The target is the HicB-like antitoxin of toxin-antitoxin system domain-containing protein from Providencia.

Target sequence: MFTYPVKLEKDKATGMYVASCRDLPLMNSVGDSIQCTLQESIHGLVTAVSIEIDEGRTIPSGSKIKNGEYAIPLPEWVATKASLHNAMIESGLQNTE

Starting minibinder sequence: MSVKELKEEARKELYEEISKLLEDEEEVERGVDFLMELIEAQDDEEQIEELVKEIIEDIRNNPNFKEKLKERLSQ

Computed backbone of the complex, before any changes:
């Protein structure tokens, strides 16, 4: 459910990779290798999800992986937090204070 | 090769390479498991092959790989 499509683009001028996620526009990570950048994208996804939760927004499910994208799962504890948050929003139990 | 076969082959290759870097069998197992996390998440053969290739090249050519891996395993 919370596995996201992450796209890598290589910056020709610097040789660095930049990761982005079309489901979570706040996610951005950089690194000097594919593996490093994908590892950093896990932290980027966690940060993006945390911000969305703080803003009271529903956490989207990951879109279907398209050709060339990497599948990056949220850590289990974050996925659990996102699920609970979404359930509270859906039920109207979330307090605005 | 199937996605399943590629992942099995990747684990074997990683184990072989990490065993050359680390002496403690428990640390070898943890290192391989850590590196396999991203690979296990993939369902695309091309992405698995590219990711495995990049990791193996880094193990073989990066003199700092051992220390970086040990740092990640400690945290």

All structures and binding outcomes described here come from computation, and none has been measured.

The first mutant combines F34L and L51E. Binder Phe34, in helix 2, rests against target Gln39, and binder Leu51, in helix 3, against target Gln35. It ranks far worse than the starting design and yields no reliable complex. A charge at position 51 may be costly to bury, although the two mutations are not separated.

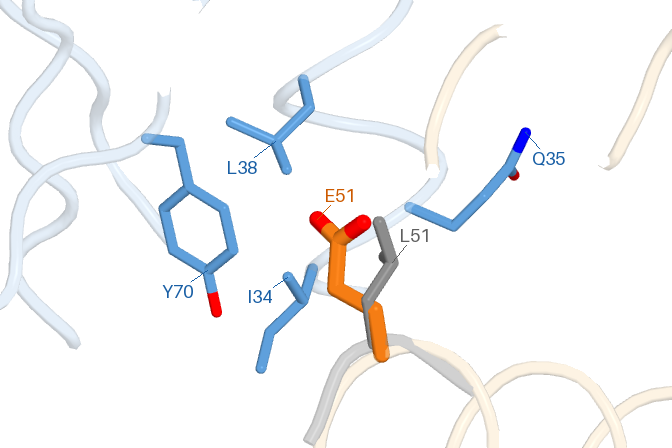
L51E overlaid on the earlier pose near target Ile34, Gln35, Leu38 and Tyr70, with the old side chain gray, the new one orange and target residues blue. Only one of the repeated predictions is pictured each time, with dashes for its possible hydrogen bonds; the text goes by what most predictions agree on, which may be fewer bonds.

The next mutant pairs E9K with E54S. Binder Glu9, in helix 1, has no stable target contact, while Glu54, in helix 3, lies against target Ser33 and Ile34 and hydrogen-bonds to the Gln35 backbone. The predicted effect is strongly positive, and this design becomes the incumbent. Ser54 touches target Ile34 and hydrogen-bonds to its backbone, whereas Lys9 makes no lasting contact. A short hydroxyl side chain plausibly fits the start of this target helix better than a long acid, though a contribution from E9K is possible.

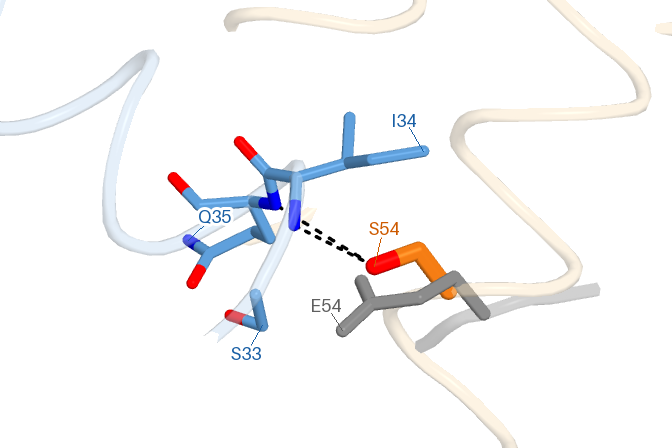
E54S beside target Ser33, Ile34 and Gln35.

Q42I and R72Y are tested together. Binder Gln42, in a loop, contacts target strand residues Tyr70 and Ala71 and hydrogen-bonds to the Ala71 backbone; binder Arg72, in helix 4, grazes target Gln39 and Glu40. The mutant is expected to be a much weaker binder, and its placement is uncertain. Isoleucine's side chain cannot hydrogen-bond to the strand, which may account for part of the loss.

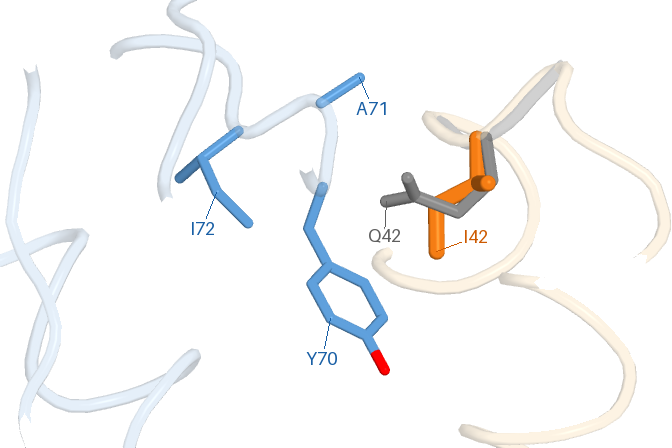
Q42I overlaid on the earlier pose near target Tyr70, Ala71 and Ile72.

L38Y and D58Y introduce two tyrosines. Binder Leu38, in helix 2, sits against target Leu38 and Gln39, and binder Asp58, in helix 3, brushes target Ser33. This pair is predicted to impair binding severely. The binder adopts a different pose, with Tyr38 against target Thr80, Ser83 and Leu84, and Tyr58 touching target Ile53 and hydrogen-bonding to His85. One or both rings may be too bulky for the original site.

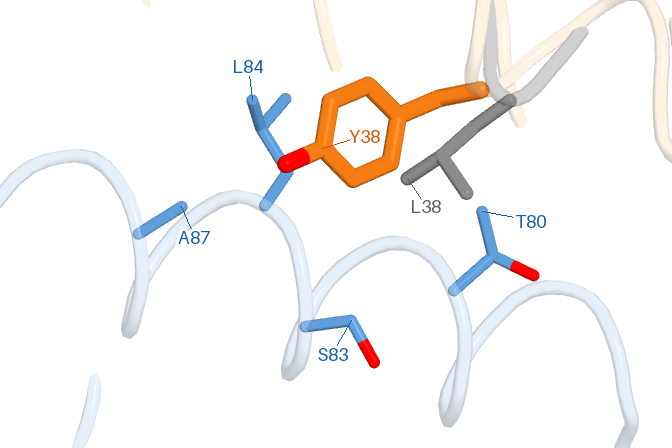
L38Y near target Thr80, Ser83, Leu84 and Ala87, with the old binder overlaid on the new pose.

L38N and Q42N replace the binder leucine that meets target Leu38 and the glutamine that bonds to target Ala71. The mutant ranks far below the incumbent, with no dependable binding geometry. Asparagine is probably too polar for the first site, too short for the second, or both.

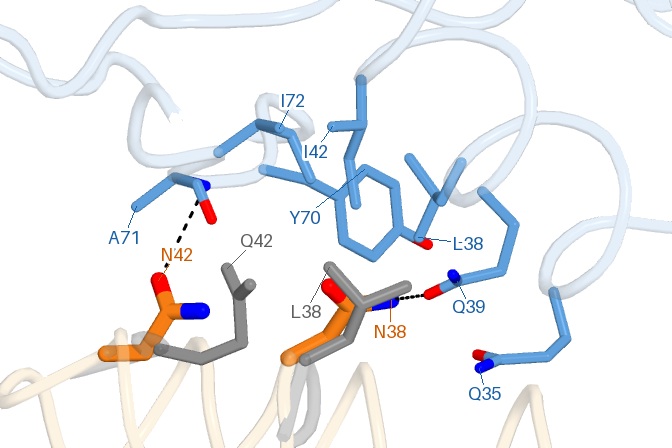
L38N and Q42N with target Leu38, Gln39, Ile42, Tyr70 and Ala71.

Q42W is combined with Q47E. Binder Gln42 holds the target Ala71 backbone, and Gln47, in helix 3, lies along target Gly68, Glu69 and Tyr70, hydrogen-bonding to the Gly68 backbone and to Tyr70. The combination is predicted to be very harmful. No convincing complex emerges. Tryptophan may crowd the strand, while glutamate loses the amide's hydrogen-bond donor and could bring a like charge near target Glu69.

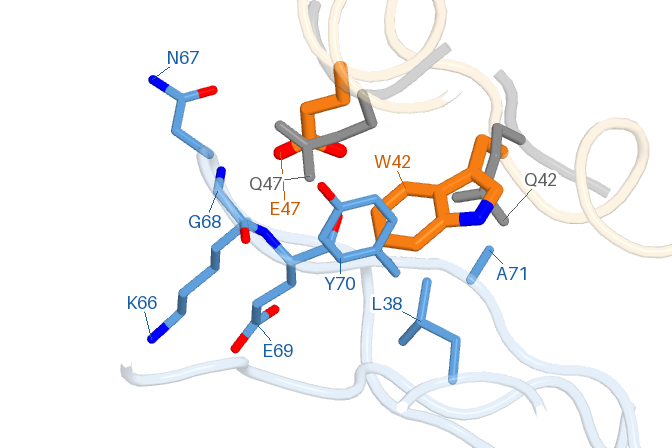
Q47E and Q42W overlaid on the earlier pose near target Gly68, Glu69, Tyr70 and Ala71.

L35S and L51K alter two binder leucines beside target Gln35: Leu35, in helix 2, touches it lightly, and Leu51 more fully. A much weaker binder is expected. The model cannot settle on a pose, perhaps because the target helix loses its nonpolar cover.

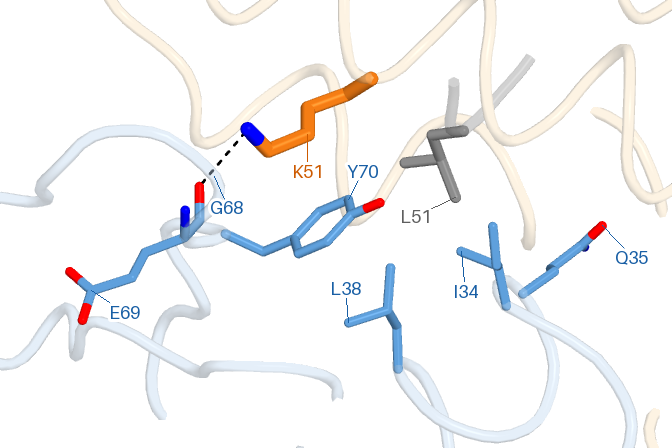
L51K with target Ile34, Gln35, Leu38 and Tyr70.

In the mutant carrying F34W and Q42K, the residues replaced are binder Phe34, now only grazing target Gln39, and Gln42, the partner of the target Ala71 backbone. The predicted effect is strongly negative, and the complex is poorly defined. Lysine is unlikely to reproduce the amide's bonding geometry, but the larger ring at position 34 could also contribute.

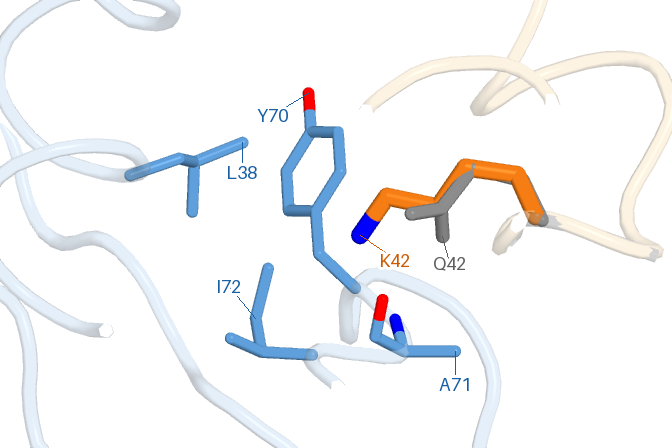
Q42K overlaid on the earlier pose near target Leu38, Tyr70, Ala71 and Ile72.

F34T alone replaces the binder ring that skims target Gln39. It is predicted to improve binding and joins the incumbent. Thr34 has no persistent target contact. Binder Leu38 loses its contact with target Gln39, while binder Asp58 gains a hydrogen bond to target Ser33. Removing the ring may let the binder settle toward the start of the target helix.

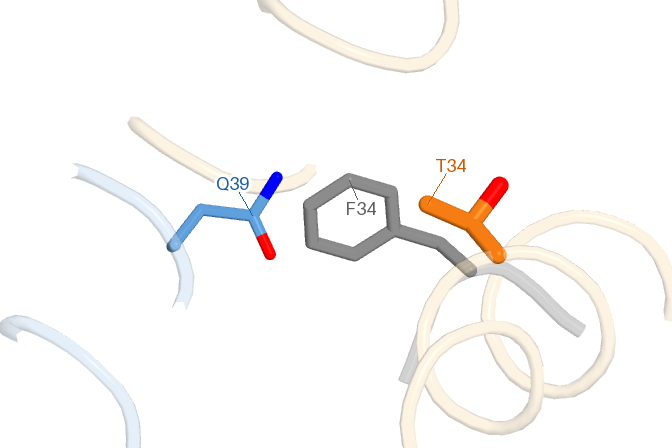
F34T beside target Gln39.

L51E is next paired with D58M, changing the binder leucine against target Gln35 and the aspartate now bonded to target Ser33. The mutant ranks far worse. No trustworthy pose is found; methionine would forfeit the Ser33 bond, and glutamate again puts a charge in place of Leu51.

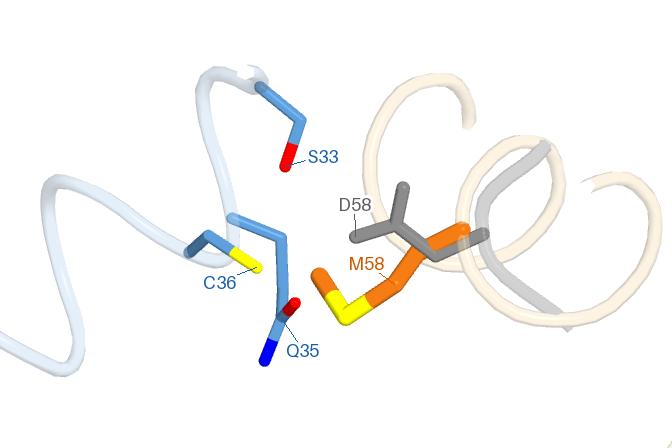
D58M overlaid on the earlier pose near target Ser33, Gln35 and Cys36.

T34F and D43E change binder Thr34 and the loop residue Asp43, neither of which consistently touches the target. Together they are predicted to be very harmful. Binder Phe34 and Leu38 regain contact with target Gln39, and Glu43 makes no stable contact. Two hydrogen bonds disappear: binder Ser54 to the target Gln35 backbone, and binder Asp58 to target Ser33. This suggests that the ring shifts helix 3 away from useful partners, although the drop exceeds the earlier gain from F34T, so D43E may matter too.

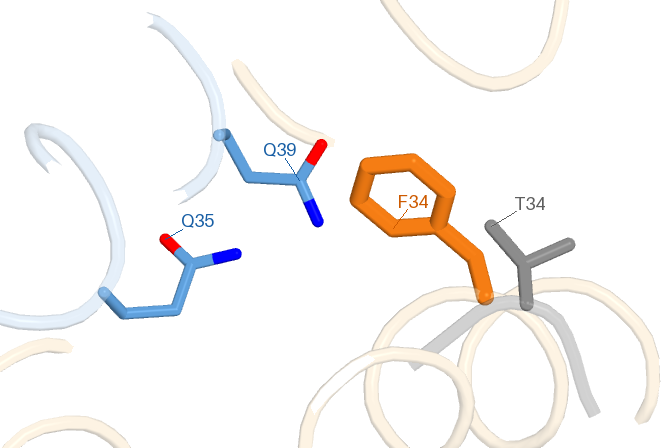
T34F beside target Gln35 and Gln39.

L51Q substitutes a neutral amide for the binder leucine against target Gln35. This single mutation is predicted to impair binding greatly. Gln51 contacts target Leu38 instead, binder Ala41 moves from target Pro73 to Ala71, and binder Ser54 loses both its contact and its backbone bond with target Ile34. Leucine thus appears to keep the interface aligned, with polarity being unfavorable here even without a charge.

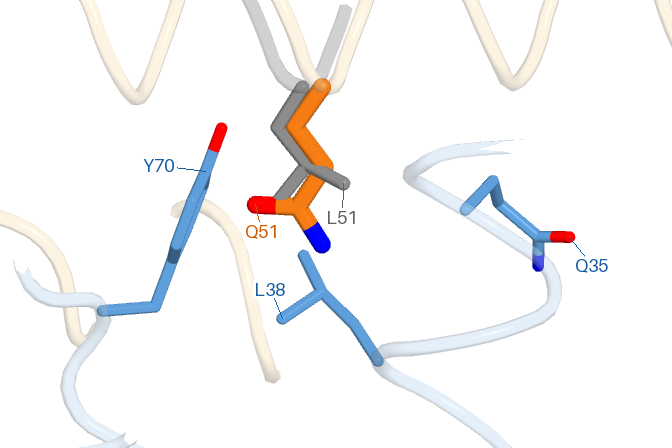
L51Q with target Gln35, Leu38 and Tyr70.

D44N neutralizes a binder loop residue in marginal contact with target Asn67. It is predicted to be harmless, ranking about level with the incumbent, which is retained. Asn44 makes the same slight contact, so charge at this edge seems to matter little.

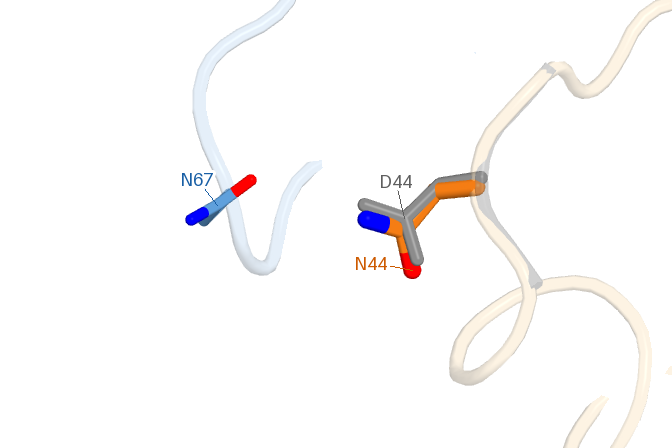
D44N beside target Asn67.

I55S and E57D both fall in binder helix 3, where Ile55 lies against target Gln35 and Glu57 has no regular target contact. The mutant is expected to be a stronger binder and becomes the incumbent. Ser55 only brushes Gln35, Asp57 remains without a steady partner, and binder Leu35 now rests on Gln35. The smaller residue at 55 may give that glutamine room, though neither mutation is isolated. The gain comes despite binder Asp58 approaching the like-charged target Asp32.

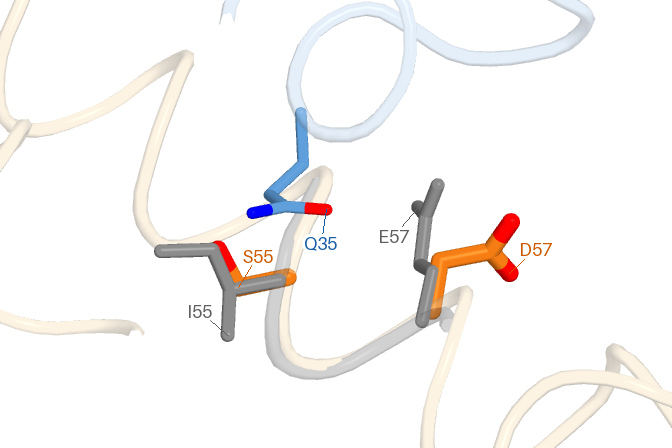
I55S and E57D, with target Gln35.

Q47F is combined with R72K. Binder Gln47 touches target Gly68 and Tyr70 and hydrogen-bonds to the latter; binder Arg72 now hydrogen-bonds to target Gln35 and lies against Gln39. The mutant ranks far worse. Phe47 contacts target Gly68 and Glu69 but not Tyr70, and Lys72 keeps only the Gln39 contact. Losing the two hydrogen bonds probably outweighs a new one from binder Ser55 to target Gln35 and renewed contact between binder Leu38 and target Gln39.

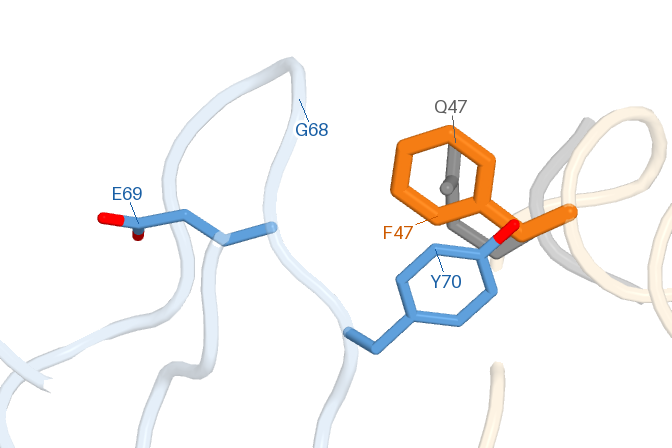
Q47F with target Gly68, Glu69 and Tyr70.

Q42M puts a nonpolar side chain of similar length in place of the binder glutamine that touches target Tyr70 and bonds to the Ala71 backbone. The predicted effect is large and negative. Met42 retains only the Tyr70 contact, and binder Gln47 trades its contact with target Gly68 for a bond to the Glu69 backbone. The lost bond to Ala71 is the likely cause, in line with the other replacements of Gln42.

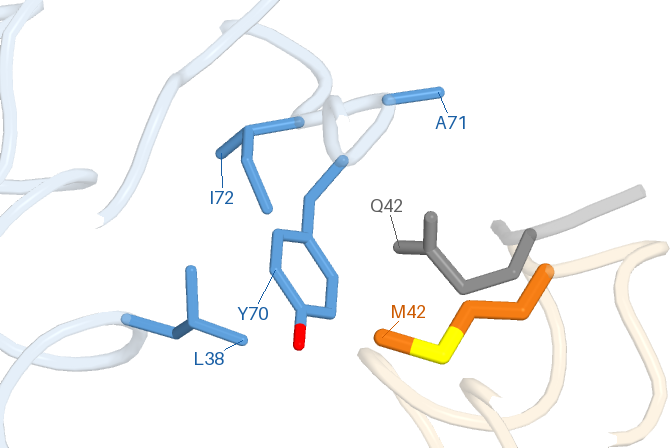
Q42M with target Leu38, Tyr70, Ala71 and Ile72.

The best design carries E9K, F34T, E54S, I55S and E57D. It ranks far better than the starting design, and its interface is predicted with confidence.

Final sequence: MSVKELKEKARKELYEEISKLLEDEEEVERGVDTLMELIEAQDDEEQIEELVKSSIDDIRNNPNFKEKLKERLSQ

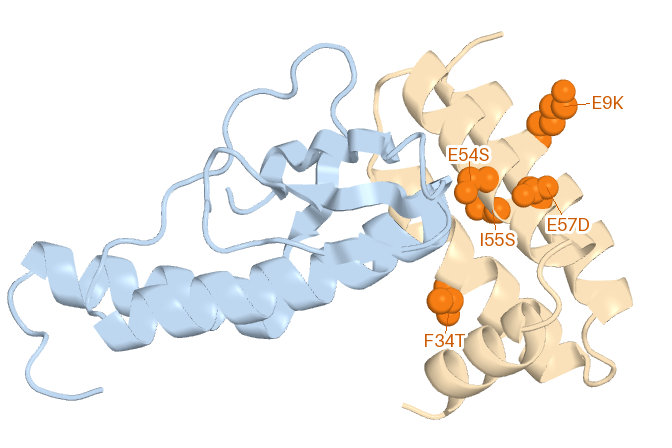
The final complex, with the target pale blue, the binder pale orange and the side chains that differ from the start as orange spheres.

The predictions favor a binder that engages both the target helix from Ile34 to Ile42 and the loop and strand from Gly68 to Pro73. Single mutations give the clearest guidance: binder position 42 favors a glutamine that bonds to the target Ala71 backbone, position 51 a leucine against target Gln35, and position 34 threonine over phenylalanine.

Paired mutations support, less directly, a small hydroxyl at binder position 54 for the target Ile34 and Gln35 backbone, and a small residue at 55. They also favor keeping binder Gln47, Asp58 and Arg72, which hydrogen-bond to target Tyr70, Ser33 and Gln35, respectively. Nonpolar contacts complete the modelled interface: binder Leu38 meets target Leu38 and Ile42, and binder Leu35 meets target Gln35. Binder Ala41 against target Pro73 and binder Phe65 against target Cys36 are untested. The predictions argue against polar or charged residues at 51, aromatic bulk at 34 and probably 38, and any replacement that gives up the hydrogen bond from binder Gln42 to the target strand.